The starting design is an antibody Fv set against a sensor histidine kinase from Streptococcus suis, possibly a single domain of it. Every structure and outcome here is a computed view of the interface, and none is a laboratory measurement.

Target sequence: PAVKSLLSSKMLEAQKKGIAISVEVDAEIEPPDLELIEFITILSILLDNAIDAAEQCTNGNIVFAYFQEDDRKIVVVENTTVEDKVSTSHIFEYGHSTKGDNRGIGLANVKAILDSYPKFSISTNSNNHRFVQELVFIDEG

Starting design: VH: QVQLVQSGAEVKKPGASVKVSCKASGYWFYNVPIHWVRQAPGQGLEWMGYINPDTGETKYNEKFRGKATMTSDTSASTAYMELSSLRSDDTAVYYCARPKAPSPFFRYWGQGTTVTVSS VL: DIVMTQSPSTLSASVGDRVTITCKASQDIDKYLAWYQQKPGKAPKLLISDATRLQSGVPSRFSGSGSGTEFTLTISSLQPDDFATYFCQQAYSYPRTFGQGTKLEIK

In silico complex, binder last:
């Protein structure tokens, strides 16, 4: 519902900017056990970053996937980058940004939200002009 | 549940054509291609190509270019593959398959459609 | 096209045995390799993705290893349900290509 509305909005924005975007969401997947506002904020930040980076590419591409494996709810956001490999060592620090007049608070905010939950995590990988962020949500149950 | 349901078995004579369907259901997706894979009797698997049902984009294994034509109906979430000028060596099971994003590997497979070409 | 070569083509084994199947790629494919299991009359089933990632619902006795050009599927203690044909497949580039298959039979 809210996730689908956010995704539809970001898909339209990406398409308007000439970015190819692929979306897959598992049927009947329940949201992770965190505040809906926090979940939407995380997704919005990751998708906005993906759009910004892919927009710089000649044939920019984004993949969004939201699925469940056993007890793990997984979100993957992958985008193309101009760089072959983007450094991932400091992307979650306050002040880090690729956007000029930077406050650098987007990914730091994502990290702060996830750190308040013991079984939620984010991992990042960059190689071959691709930047991949994977969120893993394990509910307290 | 994610499902790929294919049309039923076909028996055809040489020179005829056949159109196999693959209907996808059970999840929300956009811009995720449907692939076709062939398996001749007692043989391995051969990738034939894909069609993106949302854009119409196709990619063919050159081995099957001119033999196979892939189309789709986005409103019905259905991909089609037509095989033309059938010969006896086109006898095979034809699977549709698709990856589960972001993985490129085929997590979901249709049940297969057996096409038998005999005189 | 990237050629995927499996060995052996046929493997005879007993329940409880440790079984190893090898897949070699004609060029470096990084980790973009999958293993499938296929039983007669059934569609292939994805067992392992990205060379080592075990799929949900697949028994832990299955494992994958390797990168680059050489990959291995291992079944640590063979069960009756494991007698089938196994295929590797690369997704490094198009066309997607499969190994010729390894038939695992009861000894």
């Amino acid at each position: 519902p809210a996730v689908k509305s956010l995704l539809s909005s970001k898909m339209l924005e990406a398409q308007k900017k000439g970015i190819a975007i692929s979306v897959e969401v598992d049927a009947e997947i329940e949201p992770p056990d965190l505040e809906l506002i926090e979940f939407i904020t995380i997704l919005s930040i990751l998708l906005d970053n993906a759009i910004d980076a892919a927009e710089q590419c000649t044939n920019g591409n984004i993949v969004f996937a939201y699925f469940q494996e056993d007890d793990r709810k997984i979100v993957v956001v992958e985008n193309t980058t101009v760089e072959d490999k983007v450094s991932t060592s400091h992307i979650f620090e306050y002040g880090h940004s690729t956007k000029g007049d930077n406050r650098g608070i987007g990914l730091a905010n994502v990290k702060a939200i996830l750190d308040s939950y013991p079984k939620f995590s984010i991992s990042t990988n960059s190689n071959n002009h691709r930047f991949v962020q994977e969120l893993v949500f394990i509910d307290e149950g | 549940q994610v499902q790929l349901v294919q049309s039923g078995a076909e028996v055809k004579k040489p020179g005829a054509s056949v159109k196999v369907s693959c209907k996808a259901s059970g999840y929300w997706f956009y811009n995720v291609p449907i692939h076709w894979v062939r398996q001749a009797p007692g043989q391995g698997l051969e990738w034939m190509g894909y069609i993106n049902p949302d854009t119409g984009e196709t990619k063919y294994n050159e081995k099957f270019r001119g033999k196979a034509t892939m189309t789709s109906d986005t409103s019905a979430s259905t991909a089609y593959m037509e095989l033309s000028s059938l010969r006896s060596d086109d006898t095979a099971v034809y699977y549709c398959a698709r990856p589960k994003a972001p993985s490129p590997f085929f997590r979901y497979w249709g049940q297969g459609t057996t096409v038998t070409v005999s005189s | 096209d990237i050629v995927m070569t499996q060995s052996p083509s046929t493997l005879s084994a007993s329940v409880g045995d440790r079984v190893t199947i090898t897949c070699k790629a004609s060029q470096d494919i990084d980790k973009y390799l999958a293993w499938y299991q296929q039983k007669p009359g059934k569609a292939p089933k994805l067992l392992i993705s990205d060379a080592t990632r075990l799929q949900s619902g697949v028994p832990s006795r299955f494992s994958g290893s390797g990168s680059g050009t050489e990959f291995t599927l291992t079944i640590s203690s063979l069960q009756p349900d494991d007698f089938a044909t196994y295929f590797c497949q690369q997704a490094y580039s198009y066309p997607r290509t499969f190994g010729q298959g390894t038939k695992l039979e009861i000894k």

Binder residues carry H: for the heavy chain or L: for the light chain, and target residues have no prefix. Numbering runs sequentially along each chain rather than by an antibody scheme.

CDR-H1 lies along a target strand, with backbone hydrogen bonds from H:W28 to V25 and from H:Y30 to V23, while H:N31 bonds to I21 and S22. In CDR-H3, H:R98 and H:K100 form salt bridges with E24 and D26, H:A101 rests on E24, and H:P102 lies against F67 and V76. The light chain adds hydrogen bonds to R130 and D70.

## Mutant 1

Predicted effect on affinity of Y to D at position H:27 with P to D at position H:102: strongly detrimental. The tyrosine lies against E24 and D26 and the proline against F67 and V76, but the mutant cannot be placed reliably. Either new carboxylate could be responsible, one facing acids and the other a hydrophobic patch.

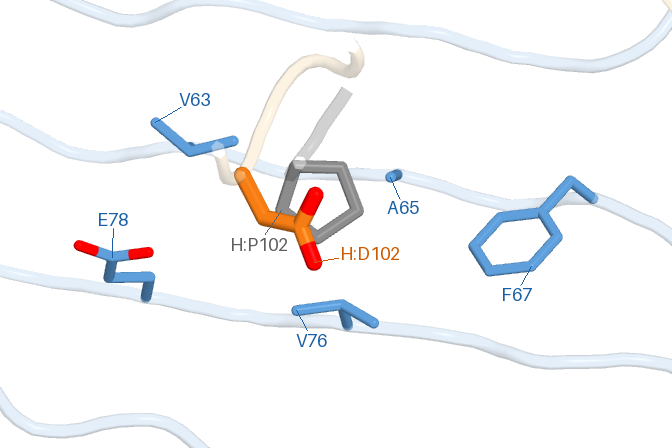
P to D at position H:102 near A65, F67 and V76, with the old side chain gray, the new one orange and target residues blue. Only one of the repeated predictions is pictured each time, with dashes for its possible hydrogen bonds; only those that persist from model to model count as bonds in the text.

## Mutant 2

In this binder, F to V at position H:29 with N to H at position H:31 does not appreciably alter predicted binding. Valine keeps the contact with E24. Histidine retains the backbone bond to S22, gives up asparagine's other contacts and bonds to Q15, which H:Y30 releases. The gains and losses may cancel, and the start remains the working design.

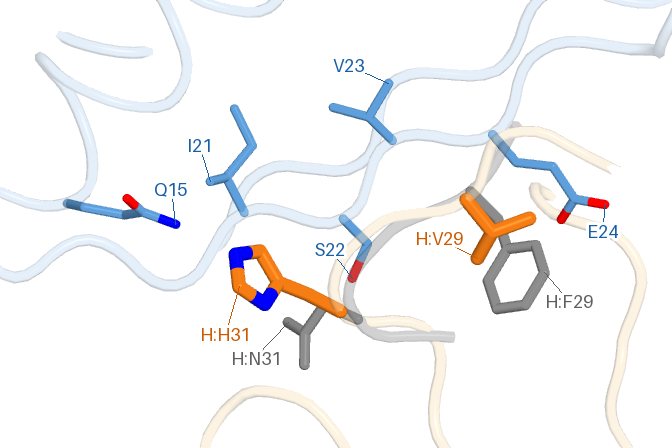
N to H at position H:31 and F to V at position H:29, with Q15, I21, S22 and E24.

## Mutant 3

Next come N to Y at position H:31 and A to Y at position H:101: modelled binding worsens sharply. The original residues hold the strand at I21, S22 and E24, and no dependable pose emerges with the tyrosines. Crowding is plausible, though it cannot be assigned to either ring.

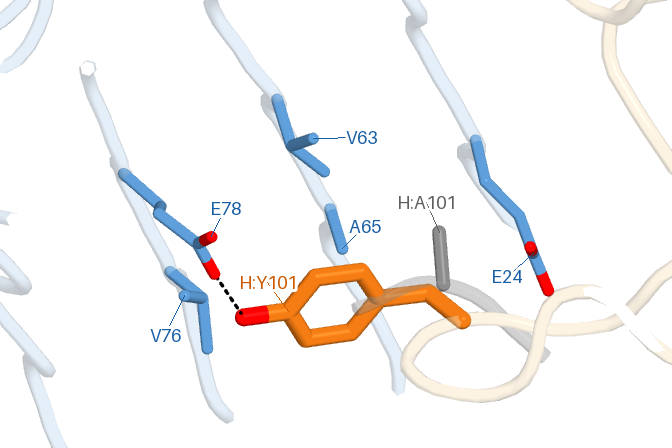
A to Y at position H:101, with E24, V63, A65 and V76.

## Mutant 4

Predicted affinity following N to A at position H:31 and P to F at position H:102, with the working design as reference, decreases greatly. The new contacts are too uncertain to read. Alanine cannot make asparagine's side-chain hydrogen bonds, and phenylalanine may not fit where proline meets F67 and V76.

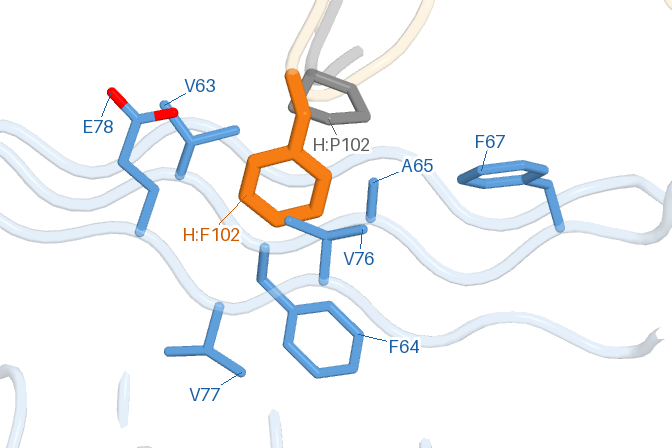
P to F at position H:102, laid onto the working design's pose beside A65, F67 and V76.

## Mutant 5

For N to F at position H:31 alone, the computed effect on binding is unfavorable. The hydrogen bonds to I21 and S22 give way to an unsettled pose. This site appears to prefer a side chain that can hydrogen bond, consistent with the tolerated histidine.

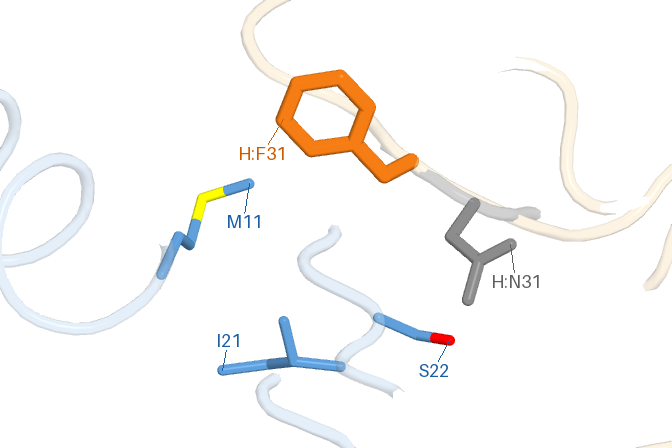
N to F at position H:31, with M11, I21 and S22.

## Mutant 6

Expected effect on affinity of A to L at position H:101: strongly beneficial. Alanine reaches only E24, whereas leucine keeps that contact and its backbone hydrogen bond while extending to S22, V23 and V63. H:P102 also gains A65, although H:W28 loses V23. Leucine probably fills space over the strands that alanine leaves open. This becomes the working design.

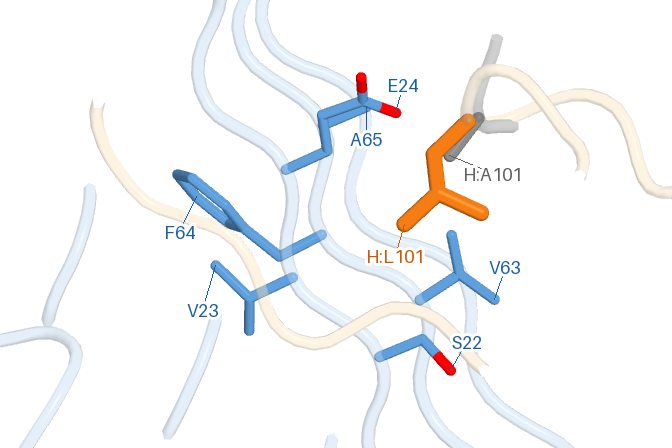
A to L at position H:101, with S22, V23, E24 and V63.

## Mutant 7

In this binder, V to R at position H:32 reduces predicted binding. Valine only grazes V23 and E24, while arginine forms a salt bridge with E24. H:W28 regains V23, but H:P102 loses A65. Since E24 already has H:R98 as a partner, a second arginine may add too little to pay for its bulk.

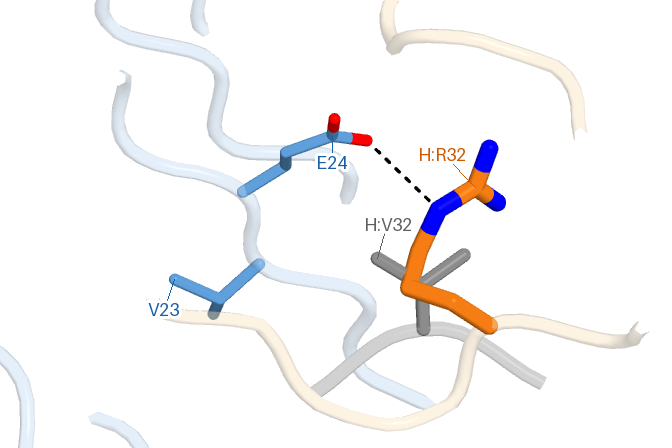
V to R at position H:32, with V23 and E24.

## Mutant 8

The replacements here are N to Q at position H:31 and Y to D at position L:32: computed binding holds. In the working design, H:N31 now touches M11 and bonds to the backbones of I21 and V23. Glutamine keeps all this and adds a bond to Q15. The aspartate trades packing against R130 for a salt bridge, and H:W28 loses K4. The new polar contacts bring no evident net gain, and neither replacement is kept.

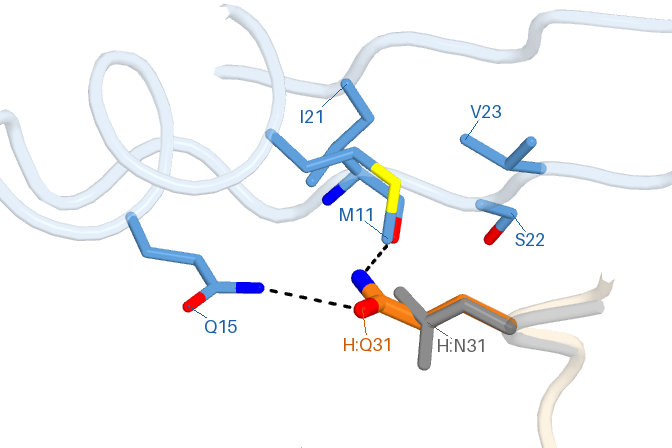
N to Q at position H:31, with M11, Q15, I21 and V23.

## Mutant 9

Modelled affinity following P to N at position H:99 and L to Y at position H:101 decreases relative to the working design. The proline's faint contact with E24 disappears. Tyrosine keeps V63 and the backbone bond to E24, but leaves S22 and V23 for A65, V76 and E78.

The pose shifts: CDR-H1 gains contacts with M11, V23 and A27, while H:K100 loses its bridge to D26 and H:P102 loses A65 and F67. Those CDR-H3 losses may outweigh the gains, and either replacement could cause them.

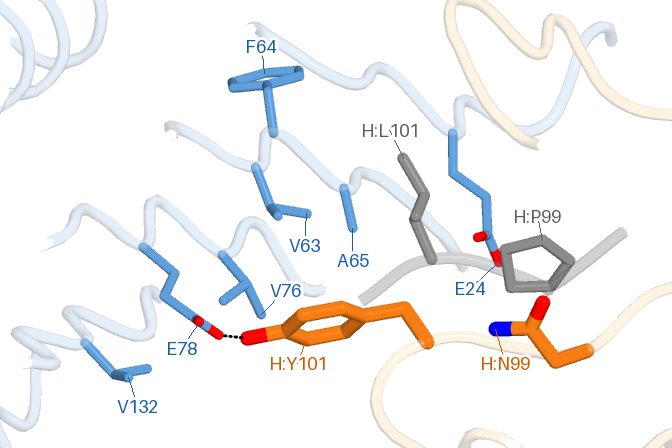
L to Y at position H:101 and P to N at position H:99, with E24, V63, A65, V76 and E78.

## Mutant 10

For T to Q at position H:55 with P to Y at position H:102, the predicted effect on binding is highly unfavorable. Threonine rests on Q15 and proline on A65, F67 and V76, whereas the mutant has no trustworthy placement. Earlier results cast suspicion on H:102, but this pair does not isolate it.

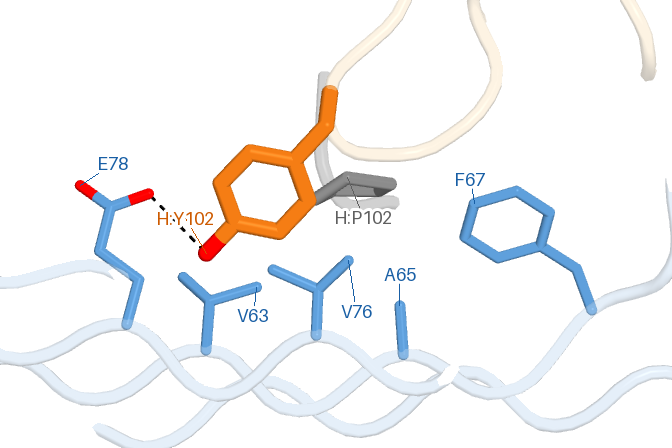
P to Y at position H:102, with A65, F67 and V76.

## Mutant 11

Computed effect on affinity of P to A at position H:102 alone: strongly detrimental. Without proline against A65, F67 and V76, the pose is again uncertain. Alanine is small and uncharged, so bulk and charge cannot be the whole explanation at this site. The proline ring probably both fits the patch and holds the loop in shape.

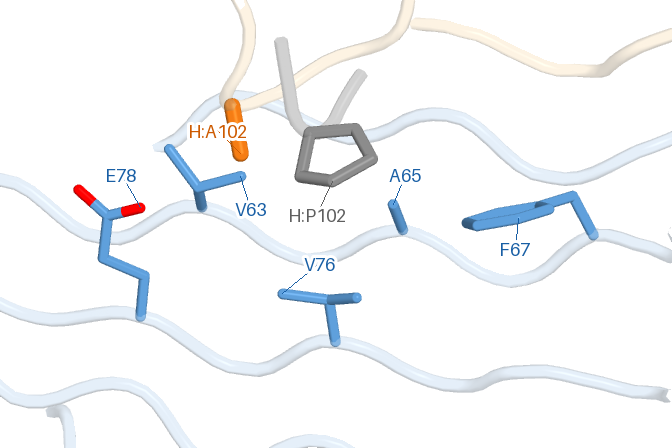
P to A at position H:102, with A65, F67 and V76.

## Mutant 12

In this binder, W to R at position H:28 leaves expected binding about the same. Tryptophan lies against K4 and V25, while arginine finds no lasting partner, suggesting that the ring contributes little in this pose. The working design stays as it is.

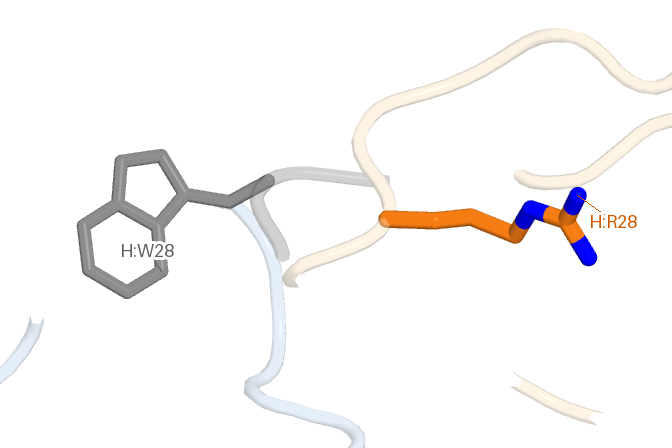
W to R at position H:28, with the old binder laid onto the new pose and no target residue near enough to draw.

## Mutant 13

This mutant pairs W to M at position H:28 with Y to D at position L:92: predicted binding improves. Methionine only brushes K4 and V25, where tryptophan packs. The aspartate gives up tyrosine's packing against N128 but keeps a hydrogen bond to it, and adds a salt bridge and a backbone hydrogen bond to R130. Charge pairing is the likelier source of the gain, though neither replacement is tested alone. Both enter the working design.

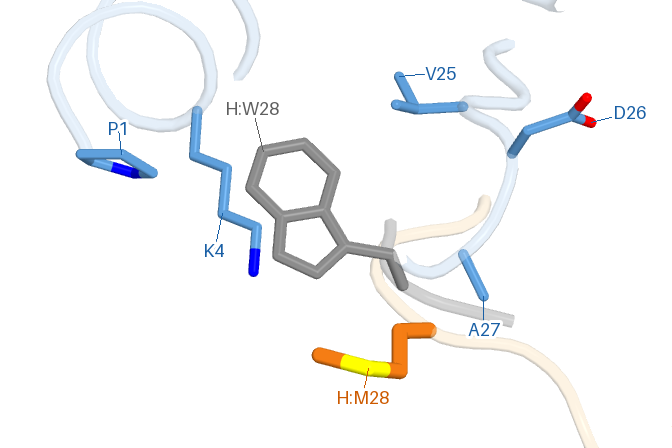
W to M at position H:28, with K4, V25 and D26.

## Mutant 14

Expected affinity following L to V at position H:101 falls far below that of the working design. Leucine spans S22, V23, E24 and V63, while valine yields no reliable pose. Shorter reach is at most a partial explanation, since alanine supports a pose in the start. Branching next to the backbone may also disturb the bond to E24.

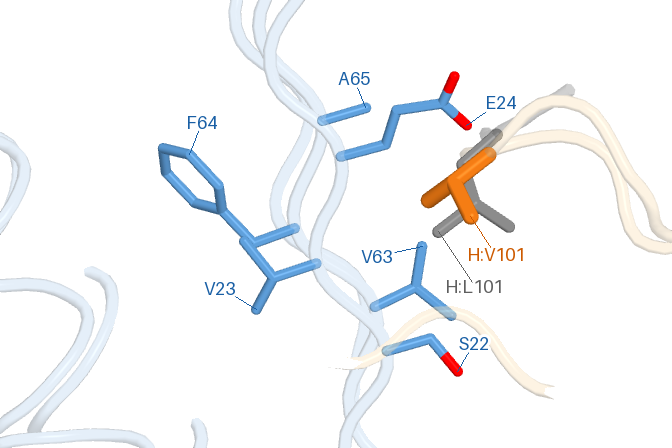
L to V at position H:101, with S22, V23, E24 and V63.

## Mutant 15

For K to H at position H:100, the modelled effect on binding is unfavorable. Lysine's salt bridge with D26 is replaced by glancing contact with E24 and D26. Histidine is shorter and mostly neutral, which likely makes it a poor partner for these acids.

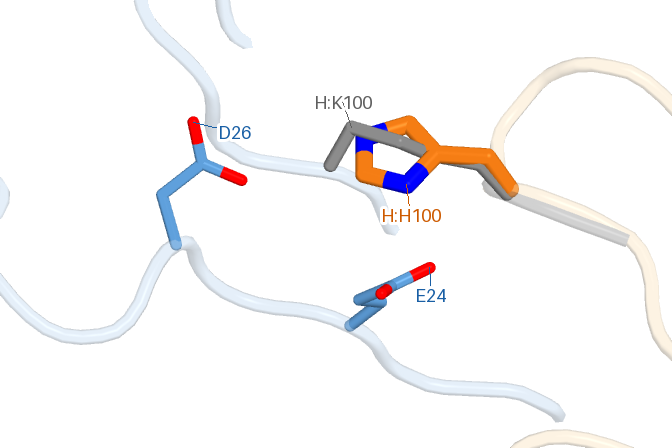
K to H at position H:100, with E24 and D26.

## Mutant 16

Predicted effect on affinity of N to Q at position H:31 with P to L at position H:99: detrimental. Glutamine keeps M11 but loses the bonds to I21 and V23, and H:V32 comes away from E24. Leucine, like proline, hardly reaches E24. Because glutamine keeps those bonds in mutant 8, an indirect effect of losing the proline is plausible, though unproven.

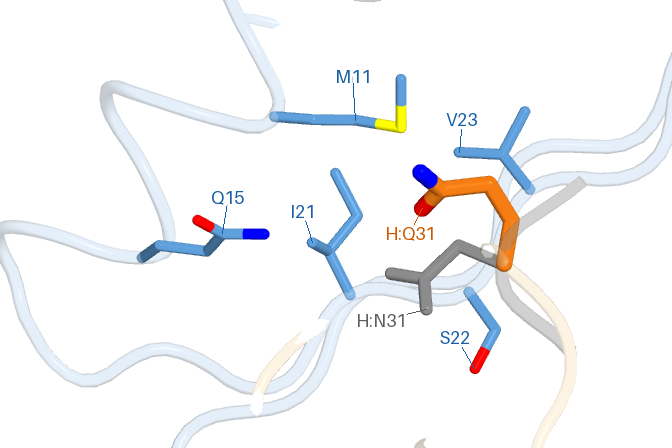
N to Q at position H:31, with M11, I21 and V23.

## The resulting design

The best design of the series carries A to L at position H:101, W to M at position H:28 and Y to D at position L:92. Its predicted binding is far better than that of the start, and its interface is modelled with moderate confidence.

Final design: VH: QVQLVQSGAEVKKPGASVKVSCKASGYMFYNVPIHWVRQAPGQGLEWMGYINPDTGETKYNEKFRGKATMTSDTSASTAYMELSSLRSDDTAVYYCARPKLPSPFFRYWGQGTTVTVSS VL: DIVMTQSPSTLSASVGDRVTITCKASQDIDKYLAWYQQKPGKAPKLLISDATRLQSGVPSRFSGSGSGTEFTLTISSLQPDDFATYFCQQADSYPRTFGQGTKLEIK

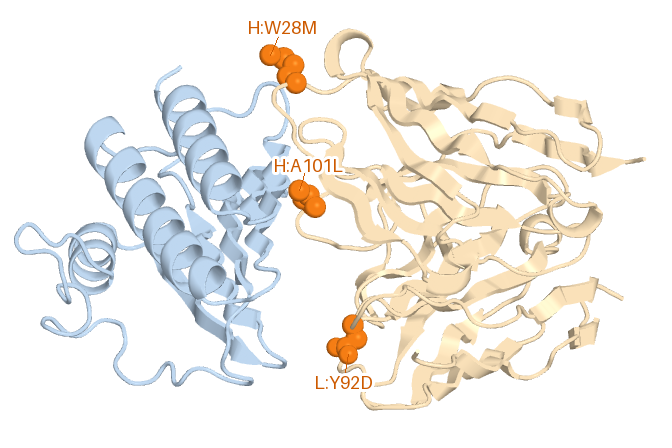
The whole final complex, with the target pale blue, the binder pale orange and side chains that differ from the start as orange spheres.

The predictions favor a CDR-H3 that covers the target's strands with nonpolar side chains and meets the neighboring acids with positive charge. That means leucine at H:101 over S22 to E24 and V63, proline at H:102 against A65, F67 and V76, and H:R98 and H:K100 paired with E24 and D26. They also favor a hydrogen-bonding side chain at H:31 and, less certainly, aspartate at L:92 facing R130. H:28 accepts quite different side chains.

The predictions argue against replacing H:P102, or placing valine at H:101, histidine at H:100, phenylalanine at H:31 or arginine at H:32. Tyrosine at H:101 and changes to H:P99 also fare poorly, though they appear only in paired replacements. Extra contacts seem worth having only when the CDR-H3 packing and salt bridges stay intact.